The target was a STAS/SEC14 domain-containing protein from Bacteroidota, possibly represented here by a single domain. Its site was a mostly helical surface, where hydrophobic side chains lay among polar and charged ones.

Target sequence: MKVSHTWIENNIMIEVQGKLDLKVLLEANAFMLTSPKFDLMSYQIFNFLEVESLDISHNEIKVFSMLQKGTMRWNNSVKIAMVAINPQIINGFGFYFSEMRLAGLECELFGNIDEALHWCTG

Starting nanobody: EVQLVESGGGLVQTGGSLRLSCTASGSNFNFVSMGWYRQVPGTQYELVAGIFRRRRIGYEDSVKGRFTISRDNAKNTLYLQMNSLKPEDTGMYYCAGVSAELGYYSWGQGTQVTVSS

In silico complex, binder last:
């Protein structure tokens, strides 16, 4: 499992290879929240194209969704883009997308990074 | 790793008060963000009250003026004073935070608050 964080000015791309679990998601959120760049962030992109497996239970997705909504309290204009084509990954985040959209956050799924970047910057 | 433990929940009548406590075990009480979250039956989880970067305090609109968040660094404890409680405040209350030093989330198992008519 590899995780990388790339800053694009005050914005971030997070890329995951291998197994995606709750620990990876929570560490990514903590990384963003501890940076002063979070206060000026306009978008974050989760690139899951190289994720091989999803190891996240329904309860774990609920916890992540709860903590993410709390994080976005402090910057609620951030666009959240997920890049994935594997149906297992997409379906595993169905609850998360529903919760973010109900909370009024802009959260979208894309099949490639170029579309995600276009949406984030448009 | 830091563990957070919630306490102080219980059954109380409408108009009553409760004080929730969230005590950190392990290393130090150095969080960039801490907050109280709740799930009211049949609804989403929501942030009830939070402290961000030591100085920013925010409340959910429905609790403003009734709830007060505070922290005691000597006791490694975050508090939520809940006054003028209503039946719609019934739910499971969780404490969560992000450690500035360790860069990871900690959260507790929750404490139940039940407000009777």
């Amino acid at each position: 499992m590899k995780v990388s964080h790339t800053w694009i000015e005050n914005n971030i791309m997070i890329e995951v290879q291998g197994k995606l679990d709750l620990k990876v998601l929570l560490e990514a959120n903590a990384f963003m929240l501890t940076s002063p760049k979070f206060d000026l962030m306009s978008y974050q992109i989760f690139n899951f194209l190289e994720v091989e497996s999803l190891d996240i239970s329904h309860n774990e997705i609920k916890v992540f969704s709860m903590l993410q909504k709390g994080t976005m309290r402090w910057n609620n204009s951030v666009k959240i883009a997920m890049v994935a084509i594997n149906p297992q990954i997409i379906n595993g985040f169905g609850f998360y997308f529903s919760e973010m959209r109900l909370a009024g956050l802009e959260c979208e799924l894309f099949g490639n990074i170029d579309e995600a970047l276009h949406w984030c910057t448009g | 790793e830091v563990q957070l433990v919630e306490s102080g929940g219980g059954l109380v009548q409408t108009g009553g008060s409760l004080r929730l406590s969230c005590t950190a075990s392990g290393s130090n009480f150095n969080f960039v963000s801490m907050g109280w979250y709740r799930q009211v039956p049949g609804t989403q989880y929501e942030l009830v009250a939070g402290i961000f970067r030591r100085r920013r305090i925010g409340y959910e609109d429905s609790v403003k003026g009734r709830f007060t968040i505070s922290r005691d660094n000597a006791k490694n404890t975050l508090y939520l004073q809940m006054n003028s409680l209503k039946p719609e405040d019934t739910g499971m209350y969780y404490c969560a935070g992000v450690s500035a030093e360790l860069g990871y989330y900690s959260w507790g198992q929750g404490t139940q608050v039940t407000v009777s008519s």

Numbering runs sequentially along each chain, not by an antibody scheme. Everything you will hear, structures and outcomes alike, was predicted in silico rather than measured.

At the outset, the binder's CDR2 faced the target's Leu33, Asp39, Arg73 and Trp74, its CDR3 lay against Leu26 and Ala30, and its framework covered Met66 and Leu67. Each design was compared with the template, meaning the best sequence so far.

## Design 1: G50P/G103T

With G50P/G103T present, the binder's predicted hold loosened greatly. The glycines, in CDR2 and CDR3, had only grazed the target's Trp74 and Ala30, and afterwards the binder could not be placed reliably. Proline may have strained the backbone, but either edit could have been responsible.

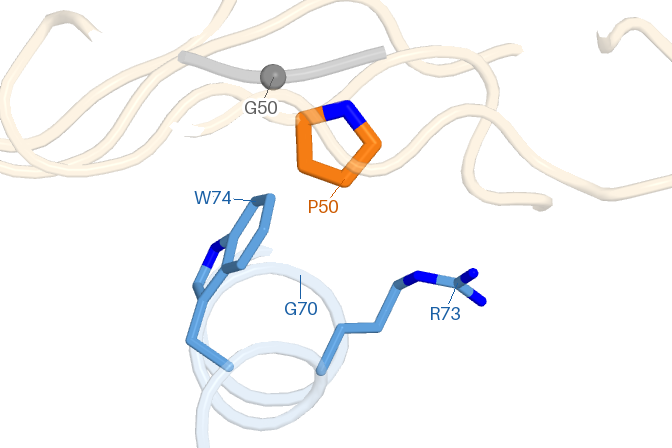
G50P near the target's Gly70, Arg73 and Trp74, with the old side chain gray, the new one orange and target residues blue. In every panel, a dashed line is a polar contact in that particular model; some don't hold up in repeat predictions, and the text doesn't count them.

## Design 2: Y59W

As for Y59W, the binder ended up with about the same predicted affinity. This CDR2 residue hydrogen-bonded to the target's Arg73 through its backbone, which tryptophan did equally well.

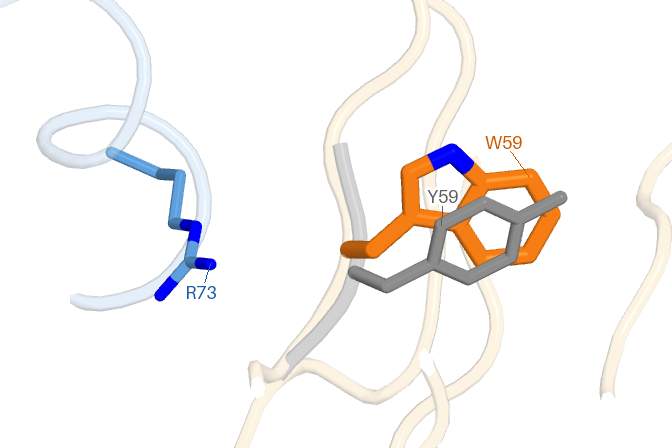
Y59W beside the target's Arg73.

## Design 3: G103V/Y105W

When G103V/Y105W was applied, modelled binding persisted essentially unchanged. In CDR3, Val103 reached the target's Ala30 and Phe31. Trp105 kept tyrosine's contact with the target's Leu26 and Leu67, left Ala30, and hydrogen-bonded to Asn29 instead of Thr71. Gains and losses may have cancelled.

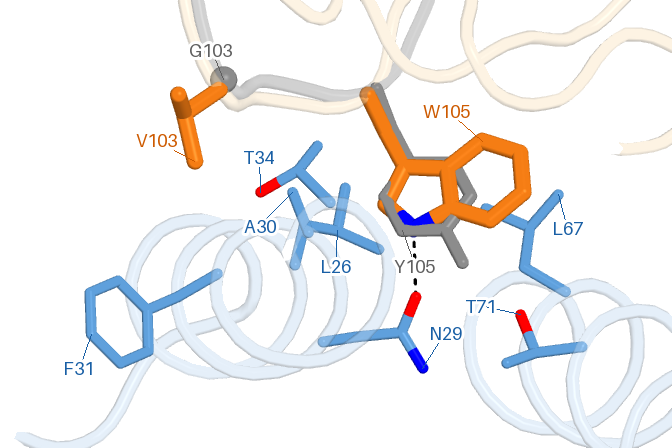
G103V/Y105W among the target's Leu26, Asn29, Ala30, Phe31, Leu67 and Thr71.

## Design 4: A100V

The A100V variant was judged equivalent to the template in predicted binding. The CDR3 alanine had brushed the target's Thr34, and valine found no lasting partner.

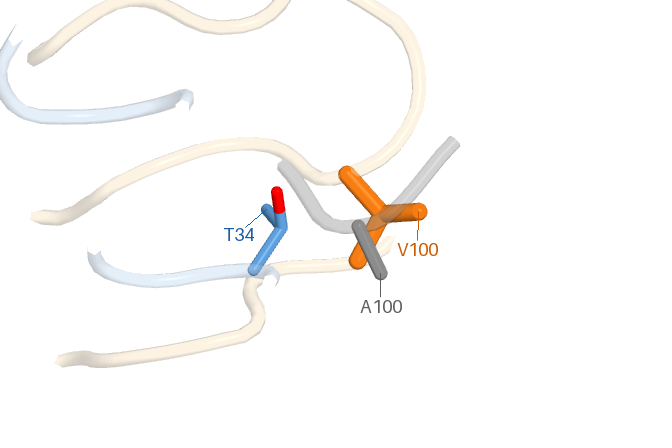
A100V near the target's Thr34.

## Design 5: Y104T/Y105W

Introducing Y104T/Y105W gave an improvement in predicted binding, and this became the template. Thr104, like the tyrosine before it, only skimmed the target. Trp105 again hydrogen-bonded to the target's Asn29, but now lay against Leu33 as well as Leu26 and Leu67, a hydrophobic setting suited to an indole. Framework Gln44 also reached the target's Phe95. Since Trp105 had brought no gain alongside Val103, its neighbours probably mattered.

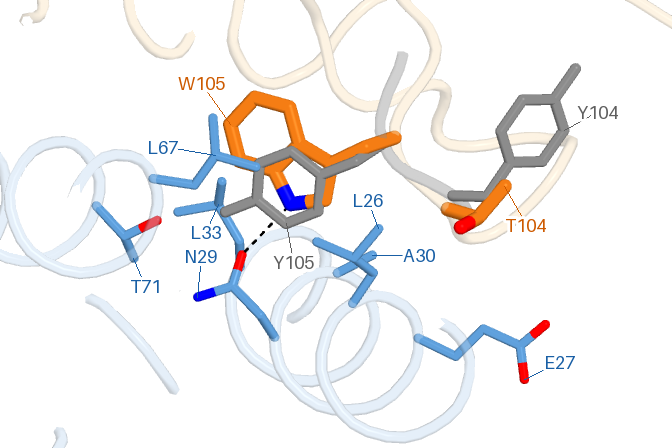
Y104T/Y105W with the target's Leu26, Asn29, Ala30, Leu33 and Leu67.

## Design 6: F52W/R56S

The binder with F52W/R56S was predicted to match the template. In CDR2, Trp52 kept phenylalanine's contacts with the target's Leu33, Phe38 and Trp74 and added a hydrogen bond to Asp39. Ser56 gave up arginine's hydrogen bond to the Trp74 backbone and most of its contact there, perhaps offsetting that gain.

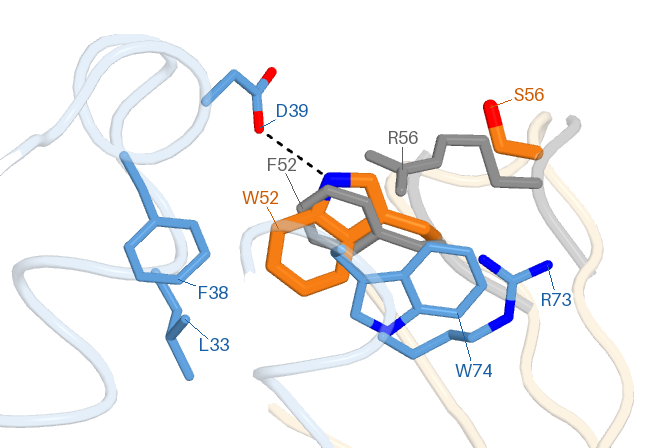
F52W/R56S beside the target's Leu33, Phe38, Asp39 and Trp74.

## Design 7: G58F/S99Y

With G58F/S99Y, the computed hold loosened. Phe58, in CDR2, settled against the target's Arg73 and Trp74, while Tyr99, in CDR3, lost serine's faint touch on Thr34. The binder's Tyr59 also lost its hydrogen bond, and Val98 left the target's Leu33, so the added bulk may have displaced neighbours.

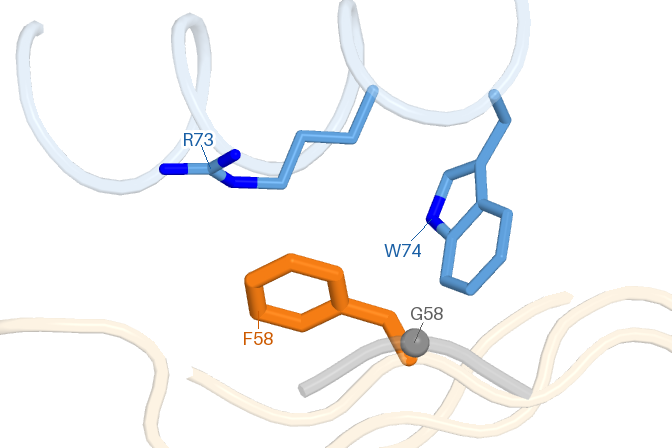
G58F beside the target's Arg73 and Trp74.

## Design 8: V32W

V32W left the binder with much the same expected affinity. The CDR1 valine had rested on the target's Thr34, whereas tryptophan made no stable contact. A new salt bridge between the binder's Arg56 and the target's Asp39 may have compensated.

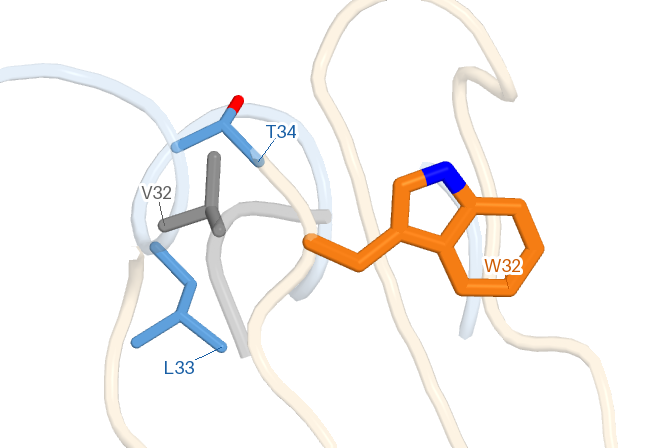
V32W near the target's Leu33 and Thr34.

## Design 9: V32I/R56F

When V32I/R56F was applied, modelled binding weakened. Ile32 preserved the contact with the target's Thr34. Phe56 still lay on the target's Trp74 but could not hydrogen-bond to its backbone. That loss was a possible cause, although design 6 had absorbed it in different company.

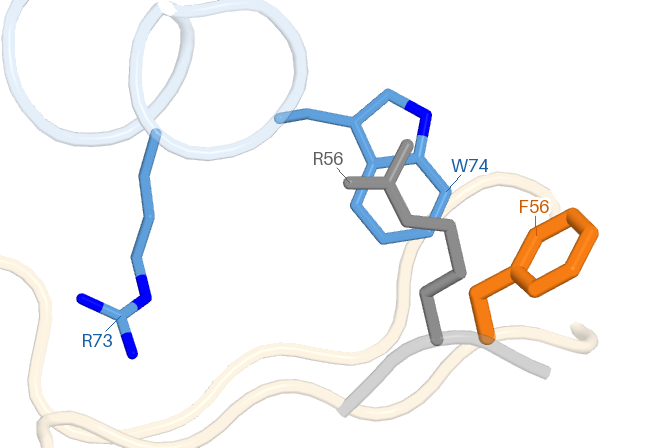
R56F beside the target's Arg73 and Trp74.

## Design 10: G50W/W105I

The G50W/W105I variant was judged worse in predicted binding. Trp50 pressed against the target's Gly70, Arg73 and Trp74, hydrogen-bonding to the Gly70 backbone. Ile105 abandoned the target's leucine cluster and Asn29 for Leu22 and Val63. The whole binder shifted, so the new contacts apparently came at the expense of a better fit.

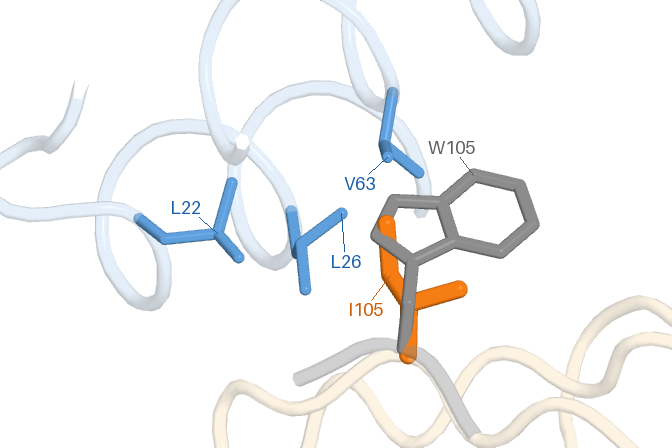
W105I with the target's Leu22, Leu26 and Val63, the old binder overlaid on the new pose.

## Design 11: R53N/R56K

Introducing R53N/R56K brought a decline in predicted binding. Arg53, in CDR2, had hydrogen-bonded to the target's backbone at Leu33 and Ser35 and formed a salt bridge with Asp39. The shorter, neutral asparagine hardly reached Asp39, and Lys56 retained only a glancing contact with Trp74. Either loss could have mattered.

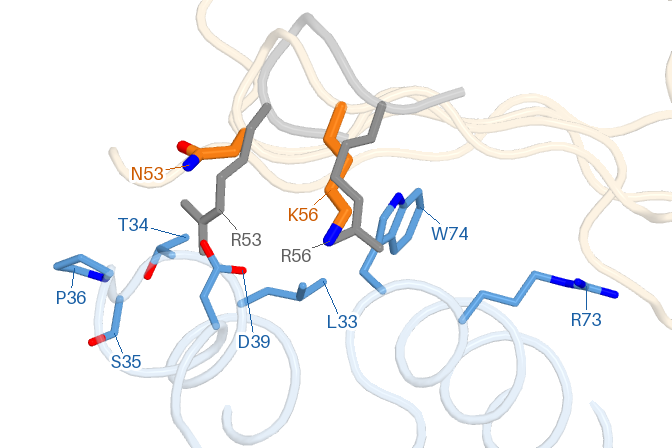
R53N/R56K facing the target's Leu33, Ser35, Asp39 and Trp74.

## Design 12: R53K

The binder with R53K matched the template in computed binding. Lysine lost the backbone hydrogen bonds but kept the salt bridge to the target's Asp39, and the binder's Arg56 joined in. A long, positive side chain seemed sufficient here.

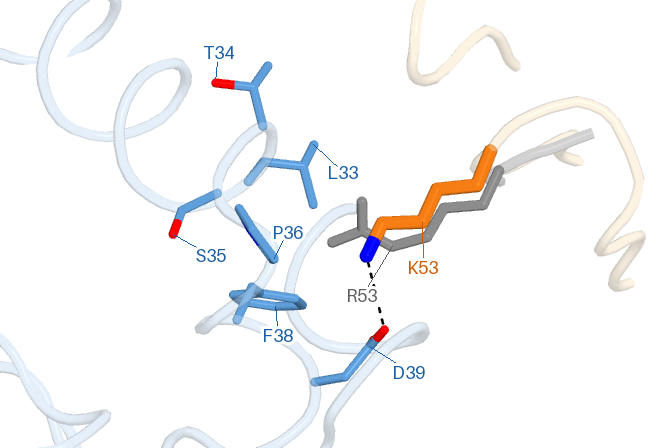
R53K near the target's Leu33, Ser35 and Asp39.

## Design 13: F52Y/A100R

With F52Y/A100R present, the predicted hold tightened, giving a new template. Tyr52 kept a ring against the target's Leu33 and Trp74, left Phe38, and hydrogen-bonded to Asp39. Arg100 lay along the target's Thr34 and hydrogen-bonded to its backbone, which neither alanine nor valine had done. Both added polar contacts, and their shares could not be separated.

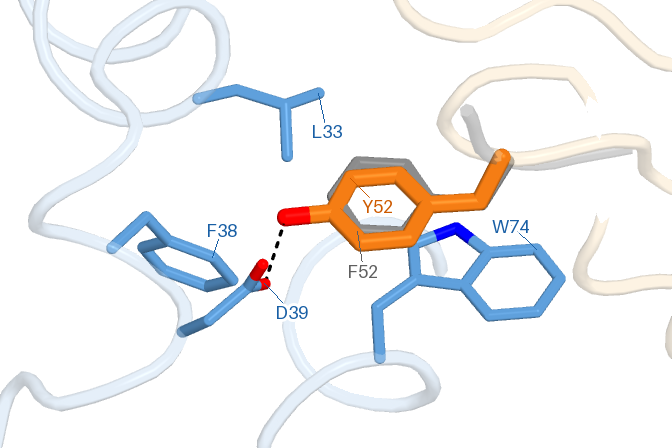
F52Y among the target's Leu33, Phe38, Asp39 and Trp74.

## Design 14: G50D

As for G50D, the binder ended up with better predicted affinity, and the edit was carried forward. Where glycine had offered almost nothing, aspartate formed a salt bridge with the target's Arg73 and lay against Trp74. The binder's Arg56 traded its Trp74 backbone bond for a salt bridge with Asp39, and Tyr59 lost its bond to Arg73. Charge pairing probably outweighed those losses.

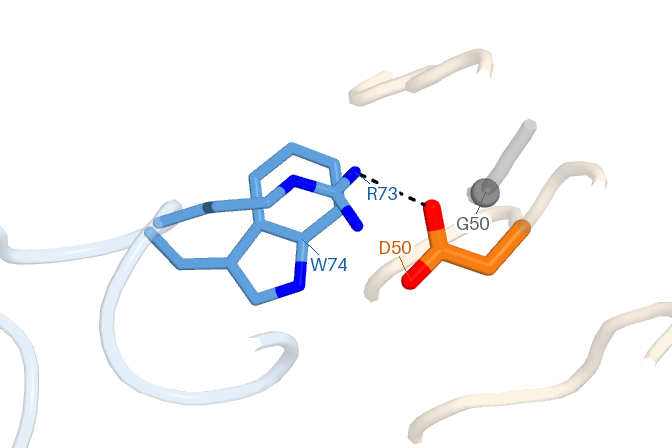
G50D beside the target's Arg73 and Trp74.

## Design 15: D50E/R53I

When D50E/R53I was applied, modelled binding weakened sharply. Glutamate stayed against the target's Trp74 but, despite its charge, made no salt bridge with Arg73, perhaps being too long. Isoleucine could not replace arginine's hydrogen bonds to the target's Leu33 and Ser35 backbone. Neither edit was tested alone.

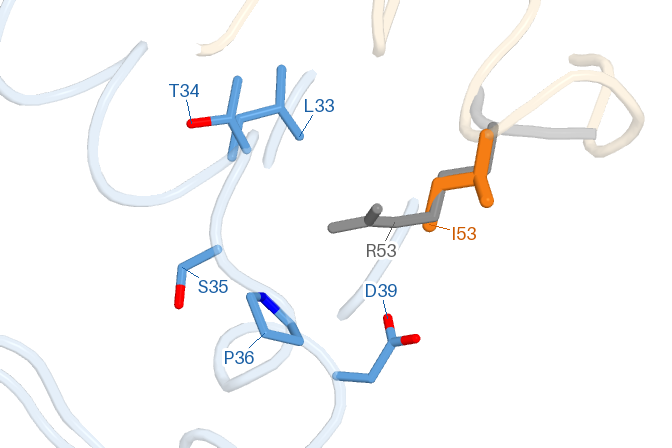
R53I near the target's Leu33, Ser35 and Asp39.

## Design 16: Y52G

The Y52G variant was judged far worse in predicted binding. In this template, Tyr52 had spanned the target's Leu33 and Trp74 and hydrogen-bonded to the Leu33 backbone. Glycine kept only a trace of contact with Trp74, and a new salt bridge from the binder's Arg54 to the target's Asp39 did not rescue it. The ring probably filled an important hydrophobic space.

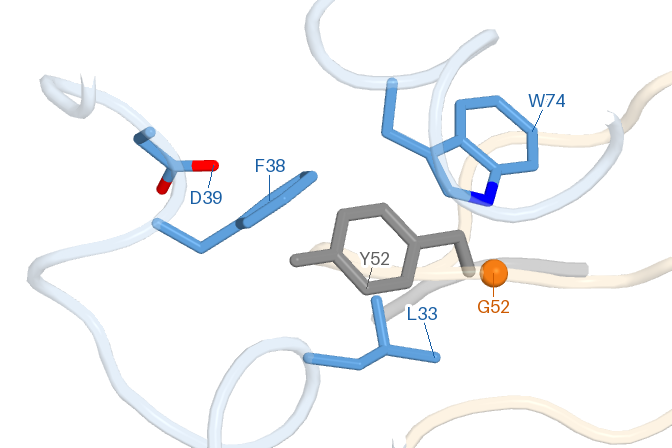
Y52G with the target's Leu33, Phe38, Asp39 and Trp74.

## Design 17: F29S

Introducing F29S gave an improvement in predicted binding, and it was kept. Neither side chain at this CDR1 position made steady contact with the target. Framework Gln44 gained a contact with the target's Lys62, but the contacts did not really explain the result.

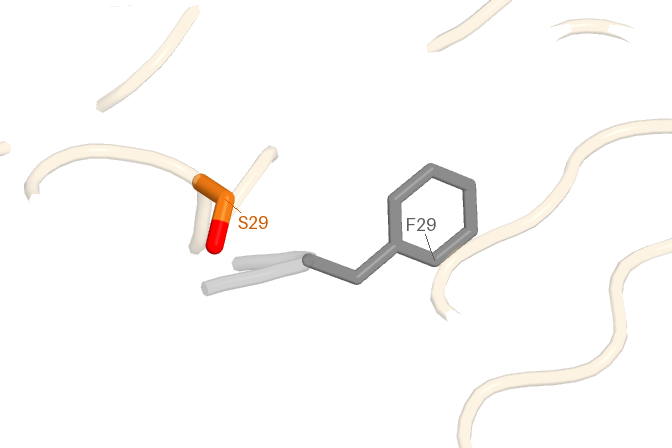
F29S, with no target residue close enough to be drawn.

## The complex as a whole

That design was the best overall. It carried F29S/G50D/F52Y/A100R/Y104T/Y105W and was predicted, with a confidently modelled interface, to bind far better than the start.

Final nanobody: EVQLVESGGGLVQTGGSLRLSCTASGSNSNFVSMGWYRQVPGTQYELVADIYRRRRIGYEDSVKGRFTISRDNAKNTLYLQMNSLKPEDTGMYYCAGVSRELGTWSWGQGTQVTVSS

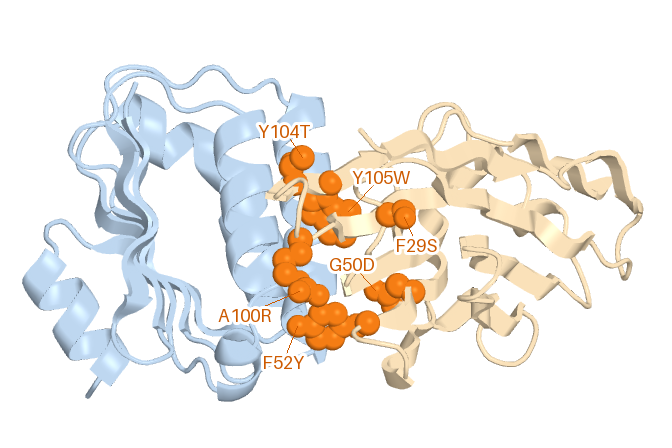
The final complex, with the target pale blue, the binder pale orange and side chains that differ from the start as orange spheres.

So what did this target want? The predictions favored an aromatic ring at binder position 52, against the target's Leu33 and Trp74, an aspartate at 50 to meet Arg73, and a long, positive side chain at 53, near Asp39 and the backbone around Ser35. Arginine at 56 also paired with Asp39, though it was replaceable in one combination.

With less certain individual credit, they favored tryptophan at 105 among the target's leucines, threonine beside it at 104, and arginine at 100 against Thr34. Serine at 29 was favored for unclear reasons. Framework Tyr37, Tyr45 and Trp107, never edited, covered the target's Met66 and Leu67.

Above all, the predictions argued against removing the ring at 52. From paired edits only, they also cautioned against neutral residues at 53, proline, tryptophan or glutamate at 50, isoleucine at 105, and bulk at 58 and 99.